The target is the transport-associated OB type 2 domain-containing protein from Vibrio.

Target sequence: MPSFPKTSHSWTVISPRLGLKVIDKSLLEAKQTGVPHDIWNDLFPNLTLETGEKITWSALSINNEEKSIVIEVTKSGRARVNHLPISSNLNIGDTIAFYFGDGLIKIFEWQ

Starting antibody Fv, with its heavy chain (HC) and light chain (LC) each numbered sequentially: VH: QITLKESGPTLVKPTQTLTLTCTFSGFSLNTDKIEISWIRQPPGKALEWLASINKYDIKTYNPSLKSRLTVTKDTSKNQVVLTMTNMDPVDTATYYCARIYGFIIDYWGQGTLVTVSS VL: DIQMTQSPSSLSTSVGDRVTITCRASQDVLMLLAWYQQKPGKAPKLLIYDASKLQSGVASRFSGSGSGTDFTFTISSLQPEDVATYFCQQYLDWPFTFGQGTKLEIK

A model of the two together, with the target as the first chain:
Amino acid sequence: MPSFPKTSHSWTVISPRLGLKVIDKSLLEAKQTGVPHDIWNDLFPNLTLETGEKITWSALSINNEEKSIVIEVTKSGRARVNHLPISSNLNIGDTIAFYFGDGLIKIFEWQ
Amino acid sequence: QITLKESGPTLVKPTQTLTLTCTFSGFSLNTDKIEISWIRQPPGKALEWLASINKYDIKTYNPSLKSRLTVTKDTSKNQVVLTMTNMDPVDTATYYCARIYGFIIDYWGQGTLVTVSS
Amino acid sequence: DIQMTQSPSSLSTSVGDRVTITCRASQDVLMLLAWYQQKPGKAPKLLIYDASKLQSGVASRFSGSGSGTDFTFTISSLQPEDVATYFCQQYLDWPFTFGQGTKLEIK
């Protein structure tokens, strides 16, 4: 049985599908975040992507605005999420929460 | 205008299989943020979530009932079908189909009362 | 399963009164909580989502607050049409679960 919370890089997984991400330059400016391999199944229990594959899902921003996002495993084997609806009002070093549904990611403020 | 309507038998005998159809309009089950759920309410008791299905055909079931439930969809007909096996009088309830939008149930059907008795 | 406990189970009060209903979750559900109104013989209607956000088309006398395990639903000035059962629902984790409801009546 996996033990939570589980920390990997800038992520802390609180429970299945619920991850806290410390905002870094890539997330804030490039709207992109890597997803470490050791927490992939905790966040995406029903999604399997092979090397070089991608899938289009949606995300809801903190303001509940929907945007298309791309989840991929690159040719080099790195897993990441692109085109995230991250507000420029956030600060590097702050923490935000992600809830990973099946086809939809909800982004919200961490209390 | 968004609507959902449940159809199927209103009286079922113990051990029989219940099949209910949800027919909806005003939206399509072809967007990422939408799921169709089945929820029931026994007379005088709390609502109980049963199952959900999304456009990717990912199905989620209440663990306590998973062995008895099957949910399927026909996106072209705007229909979702719930099958529940081995019905018992304790399963007497109003059965609702409902729309989940962004993880939140925002529209419900009128519900259909299903009575399970000899 | 996450258990949702509401109080009170029933409430009788007067038109114009402030009504307060509480909901407690058996574990932290963050702000992922909704409140519904169910009138006799009708399907539930969503009033509040994400603990405190008012659903479109819902009267401003309805409000919600709280996070974590303790949540409050308020009607600022009770109206005759507010006679109904109110219940909370968490959507942090499957299965989604509902409070048993609070039946609201007018004296």

Every structure and binding effect described here is computed, and none is measured.

Q: HC G102, in CDR-H3, just grazes target L60 and L104. What happens when G102S gives it a side chain?

A: Predicted binding is reduced, and the starting design remains the running best. The model cannot place the variant with confidence. There may be little room here, or the loop may need a backbone shape that comes easily only to glycine.

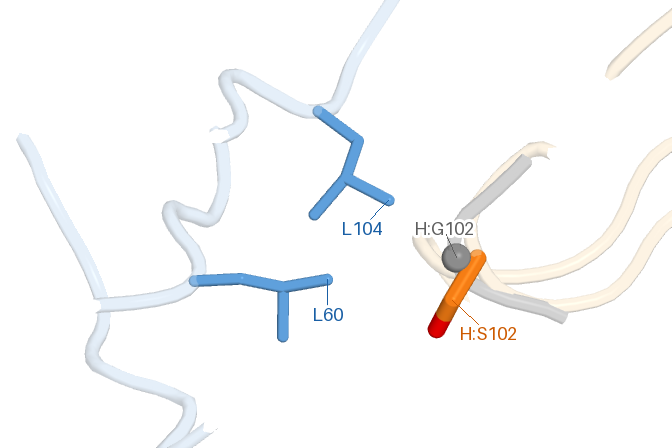
HC G102S near target L60 and L104, with the old side chain in gray, the new one in orange and target residues in blue. These views use one predicted model apiece and draw its polar contacts as dashes; the text goes by what most predictions agree on, which may be fewer bonds.

Q: HC D32, in CDR-H1, rests against target W57 and S58 and hydrogen-bonds to the serine's side chain and backbone. LC L92, in CDR-L3, hydrogen-bonds through its backbone to target Y99. How do HC D32Y and LC L92Y fare together?

A: The design comes out behind in the prediction, without a reliable pose. The rings may crowd these hydrogen bonds, but neither mutation can be singled out.

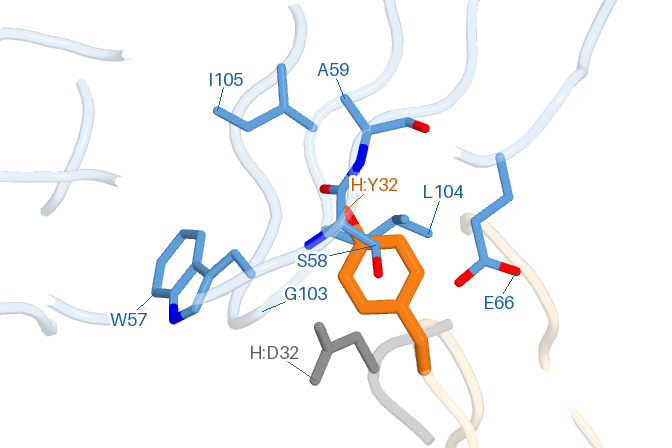
HC D32Y overlaid on the earlier pose, near target W57, S58 and E66.

Q: HC Y56, in CDR-H2, lies against target W57 and G103 and hydrogen-bonds to the backbone of target T56. What does Y56R do?

A: Predicted binding is improved, and Y56R enters the running best. Arginine keeps the same contacts, so they alone do not explain the gain. Nearby, HC D32 picks up target L104 and nears the like-charged target E66, while HC K33 reaches target L60. Arginine's flat, positive tip may suit the tryptophan ring and this acidic neighborhood.

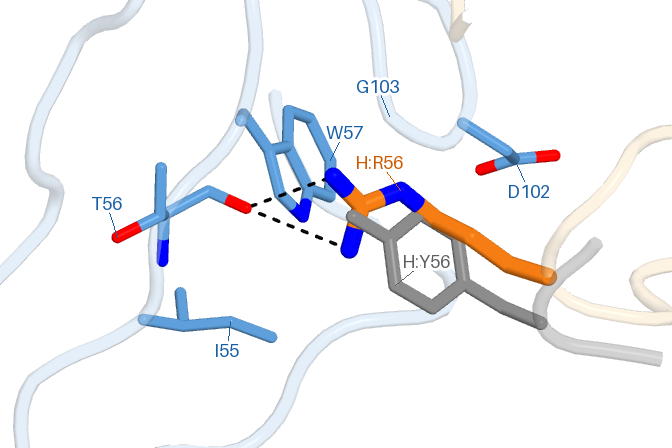
HC Y56R with target T56, W57 and G103.

Q: LC Y49 is a framework residue that only brushes target N64. Does Y49T make a difference?

A: It brings a predicted loss. Threonine makes no lasting target contact, and the salt bridge between LC D50 and target K106 disappears. The tyrosine may help position its neighbors.

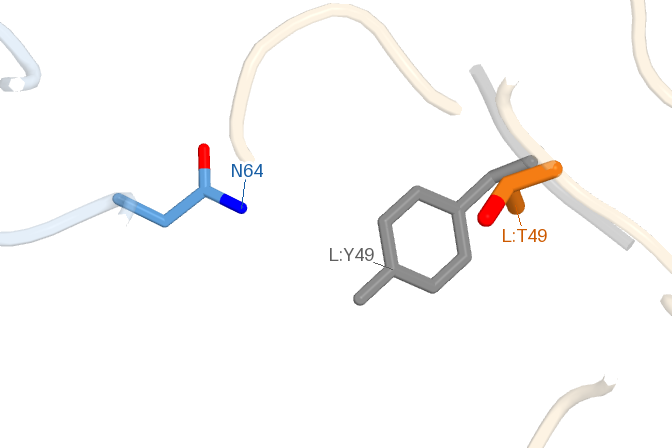
LC Y49T with target N64.

Q: HC D32 now hydrogen-bonds to target S58, touches G103 and L104, and sits near E66. LC L92 touches target L18 and keeps its bond to Y99. What about HC D32Q with LC L92W?

A: The design is far less likely to bind, by the model, and has no dependable pose. Glutamine removes a potentially repulsive charge, but both replacements are larger, and either may fit poorly.

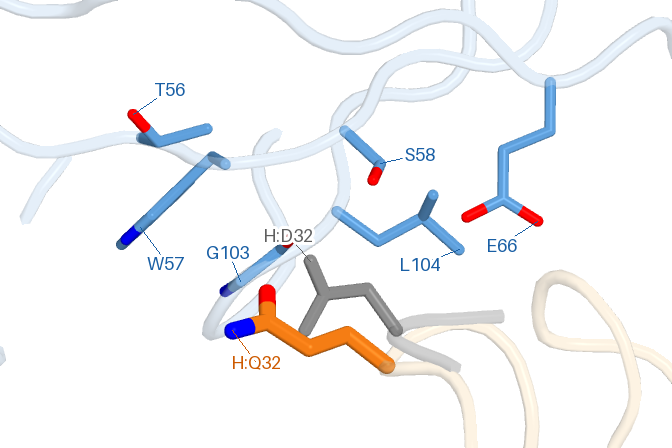
HC D32Q overlaid on the earlier pose, near target S58, E66 and L104.

Q: LC L30, in CDR-L1, nestles against target L18, F108 and W110. How does L30R compare?

A: It comes out behind in the prediction. Arginine keeps target F108 and W110 and reaches Q111, but leaves L18. New hydrogen bonds form elsewhere, while the LC D50 salt bridge is lost. A charged side chain probably suits this greasy patch less well.

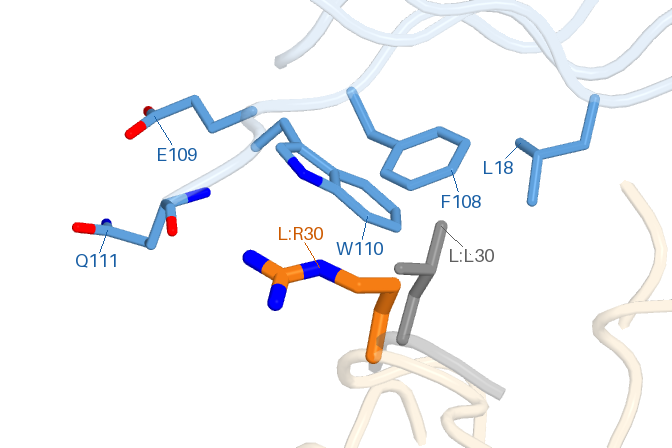
LC L30R with target L18, F108, W110 and Q111.

Q: HC R56 contacts target T56, W57 and G103, while LC W94, in CDR-L3, skims target R17 and Y99. What follows from HC R56I plus LC W94E?

A: A large predicted loss, with no trustworthy pose. Isoleucine's side chain cannot hydrogen-bond, and glutamate, though opposite in charge to target R17, gives up a broad ring. Either could be responsible.

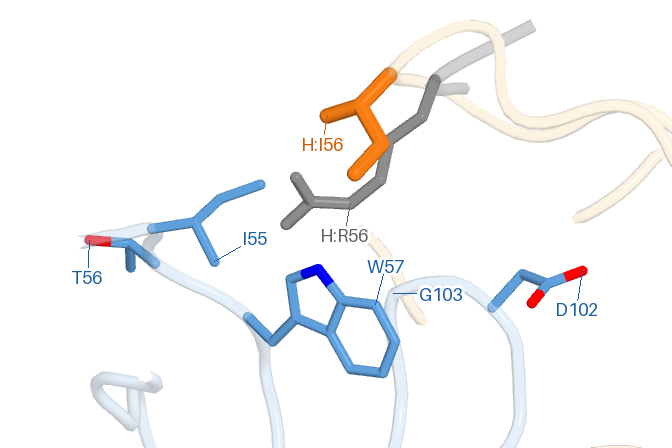
HC R56I with target T56, W57 and G103.

Q: HC D32 hydrogen-bonds to target S58, and HC R56 to the backbone of target T56. What if D32S shortens the first while R56Y returns the second to tyrosine?

A: Predicted binding is sharply reduced, and the pose is uncertain. Undoing the arginine plausibly contributes, but serine's share cannot be separated out.

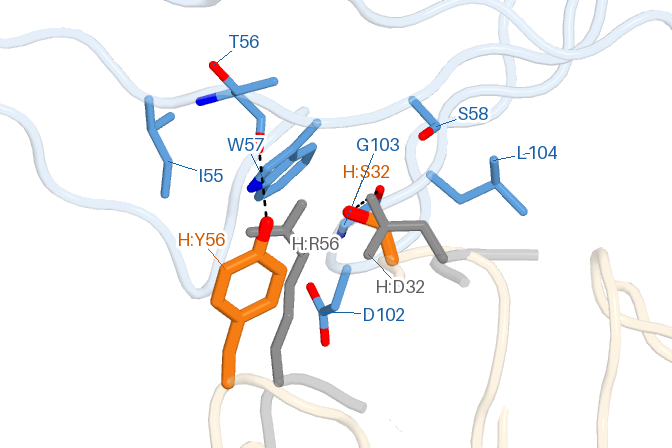
HC D32S and R56Y with target T56, W57, S58 and L104.

Q: HC N54, in CDR-H2, hydrogen-bonds to the backbone of target D102. HC F103, in CDR-H3, sits among target Y99, G101, L104 and K106. How does N54R with F103N do?

A: It comes out far behind in the prediction, and no convincing complex emerges. Arginine may be too long for the backbone bond, and asparagine too small and polar to replace the ring.

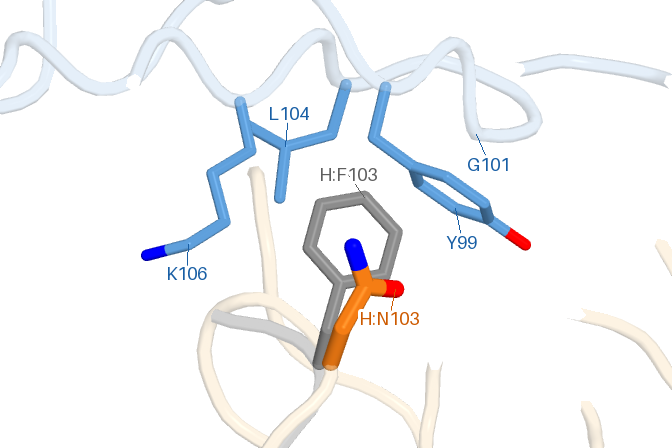
HC F103N overlaid on the earlier pose, among target Y99, G101, L104 and K106.

Q: HC R56 lies along target W57 and G103 and bonds to the T56 backbone. What does R56V do on its own?

A: The design is much less likely to bind, by the model. Its pose is unresolved, but short, branched valine probably lacks the reach needed here, and its side chain offers no hydrogen bond.

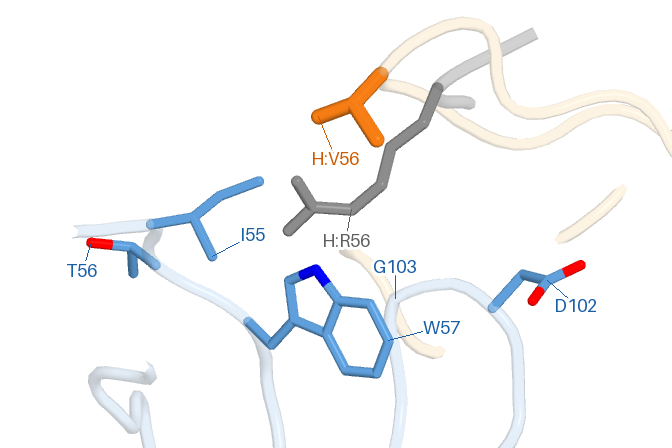
HC R56V with target T56, W57 and G103.

Q: HC I58, in CDR-H2, leans on target D102. What is the effect of I58P?

A: Predicted binding is reduced. Proline makes only glancing contact with target D102, and its constrained backbone may also disturb the loop carrying HC N54 and R56.

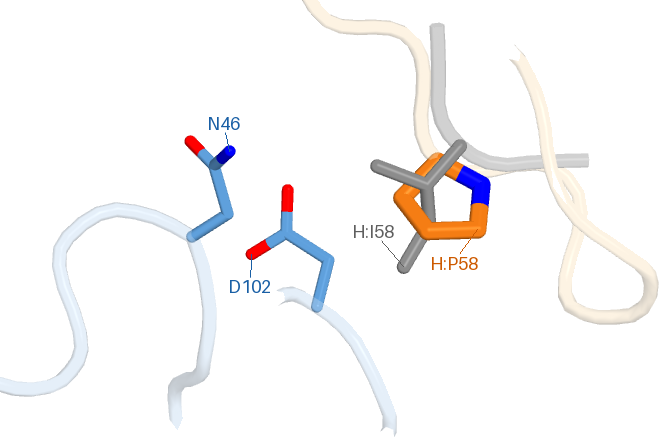
HC I58P with target N46 and D102.

Q: The running best still carries only HC Y56R, and LC L30 still meets target L18, F108 and W110. What about L30V?

A: This is a predicted gain, and the mutation is carried forward. Valine stays against target L18 and W110 while letting go of F108. The compact hydrophobic side chain may fit more comfortably, though the contacts give no clear reason.

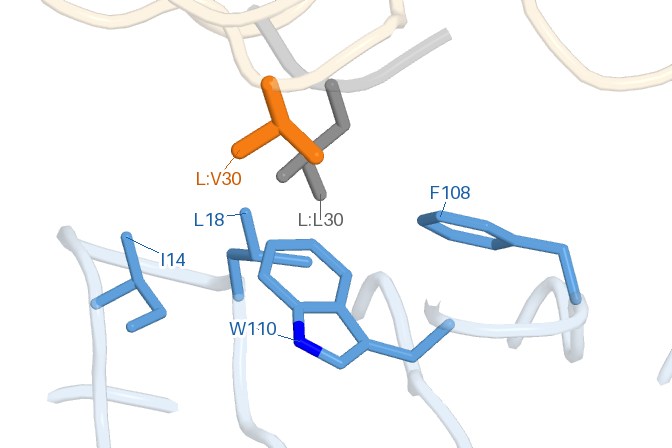
LC L30V with target I14, L18, F108 and W110.

Q: Next door, LC M31 touches target F108. How does M31F fare?

A: The design comes out ahead in the prediction and becomes the running best. Phenylalanine meets both target F108 and W110, suggesting that a ring suits this aromatic surface. Target K106 gains a hydrogen bond to the HC G102 backbone and loses its salt bridge to LC D50, so that bridge appears dispensable.

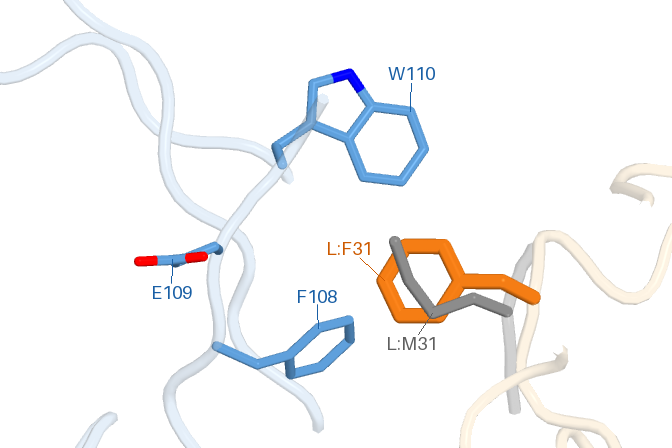
LC M31F with target F108 and W110.

Q: HC D32 keeps its contacts with target S58, G103 and L104, and its backbone now hydrogen-bonds to target E66. What does D32Y do alone?

A: It causes a large predicted loss and leaves the binder without a settled pose. A bulky ring probably cannot fit where aspartate makes its short hydrogen-bonding contact.

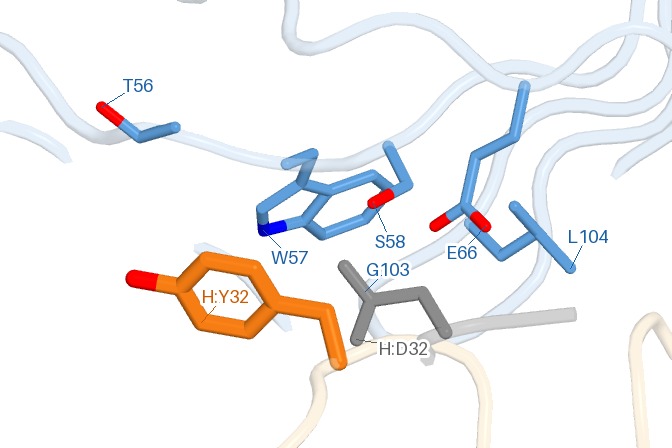
HC D32Y with target S58, E66, G103 and L104.

Q: HC R56 still engages target T56, W57 and G103. With LC V30 and F31 in place, what does R56Y do?

A: Predicted binding is greatly reduced, although tyrosine makes the same contacts. The differences lie mostly in CDR-H1: HC D32 and K33 lose their backbone bonds to target E66, and HC D32 leaves target L104. New contacts, including a salt bridge from HC K33 to target E66, do not compensate. Arginine may help by influencing how this neighboring loop sits.

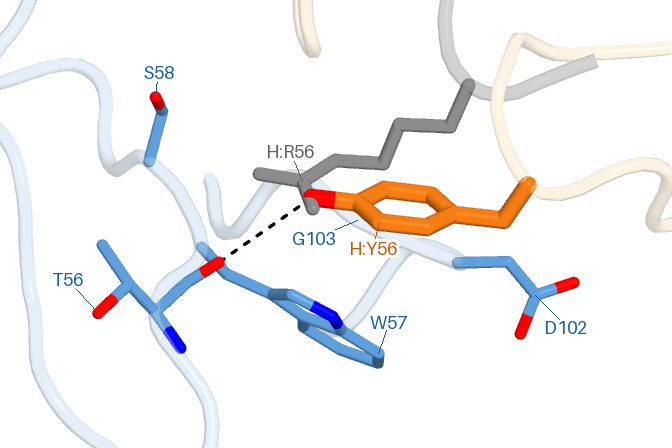
HC R56Y with target T56, W57 and G103.

Q: HC F103 is surrounded by target Y99, G101, L104 and K106. What happens with F103E?

A: The design is far less likely to bind, by the model, and cannot be placed reliably. Glutamate could in principle pair with the lysine, but losing the ring and burying a charge probably cost much more.

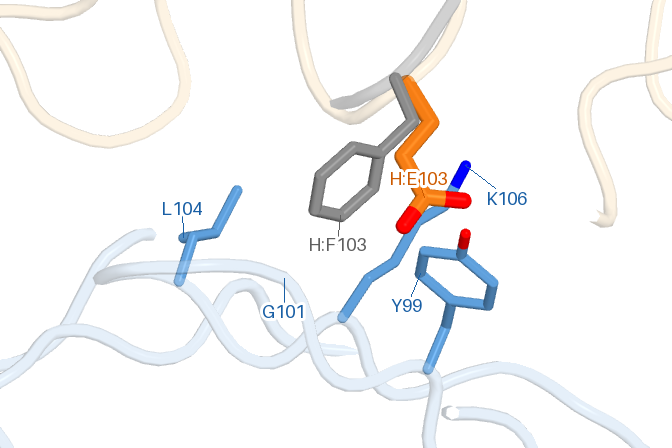
HC F103E overlaid on the earlier pose, among target Y99, G101, L104 and K106.

Q: LC V30 now touches target I14, L18 and W110. How does V30R compare?

A: It falls far behind in the prediction. Arginine retains only target W110, LC F31 loses target F108, and HC G102 loses its bond to target K106. As with L30R, a long, charged side chain seems to unsettle the hydrophobic patch.

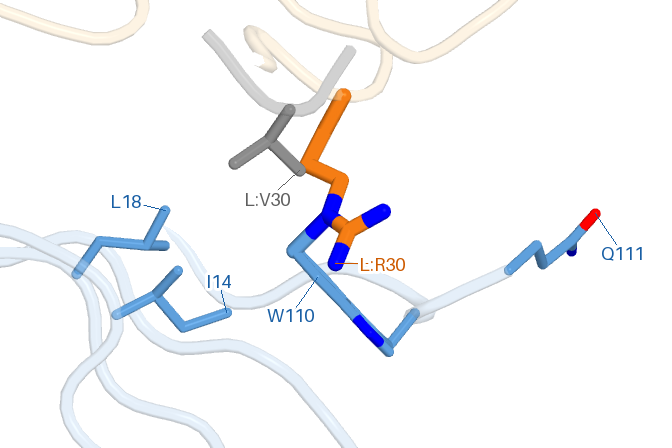
LC V30R with target I14, L18 and W110.

Q: Neither HC T60, in CDR-H2, nor LC F96, in CDR-L3, is in consistent contact with the target. What do HC T60H and LC F96Y do together?

A: Predicted binding is improved, and both join the running best. Histidine lies against target D102 and hydrogen-bonds to it, while the tyrosine has no stable target contact. That makes histidine the likelier cause, but neither mutation is tested alone.

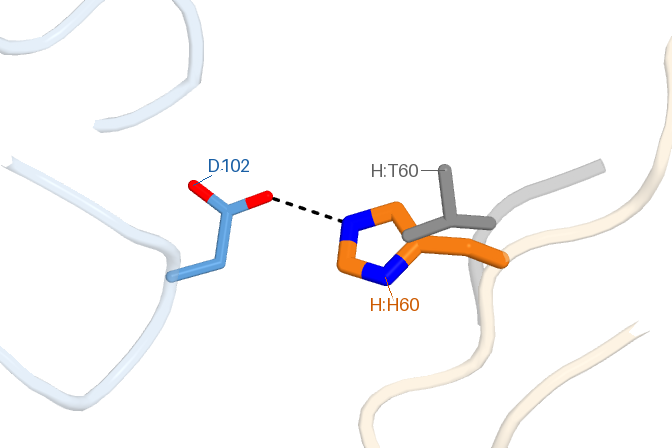
HC T60H with target D102.

The overall best design carries HC Y56R and T60H with LC L30V, M31F and F96Y. By the model, it is far more likely to bind than the start, and its interface is predicted with confidence.

Final sequence: VH: QITLKESGPTLVKPTQTLTLTCTFSGFSLNTDKIEISWIRQPPGKALEWLASINKRDIKHYNPSLKSRLTVTKDTSKNQVVLTMTNMDPVDTATYYCARIYGFIIDYWGQGTLVTVSS VL: DIQMTQSPSSLSTSVGDRVTITCRASQDVVFLLAWYQQKPGKAPKLLIYDASKLQSGVASRFSGSGSGTDFTFTISSLQPEDVATYFCQQYLDWPYTFGQGTKLEIK

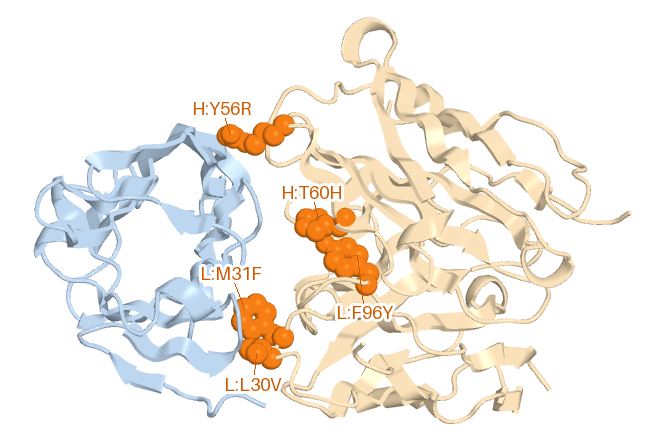
The final complex, with the target in pale blue, the binder in pale orange and side chains that differ from the start as orange spheres.

So what does this target want from a binder? The predictions favor an aromatic ring at HC 103, set among target Y99, G101, L104 and K106, with glycine beside it at HC 102. Along target T56 to S58, they favor arginine at HC 56 and a small, hydrogen-bonding aspartate at HC 32, despite the nearby target E66. Around target D102, the favored design uses HC N54 to bond to the backbone, HC I58 for packing and HC H60 (tested only alongside LC Y96) for a further hydrogen bond. The target's hydrophobic patch of I14, L18, F108 and W110 is best matched by compact valine at LC 30 and phenylalanine at LC 31.

The predictions argue against arginine at LC 30, glutamate at HC 103, tyrosine at HC 32, valine or tyrosine at HC 56, and proline at HC 58. They also favor leaving HC G102 and LC Y49 alone, however marginal their starting contacts look.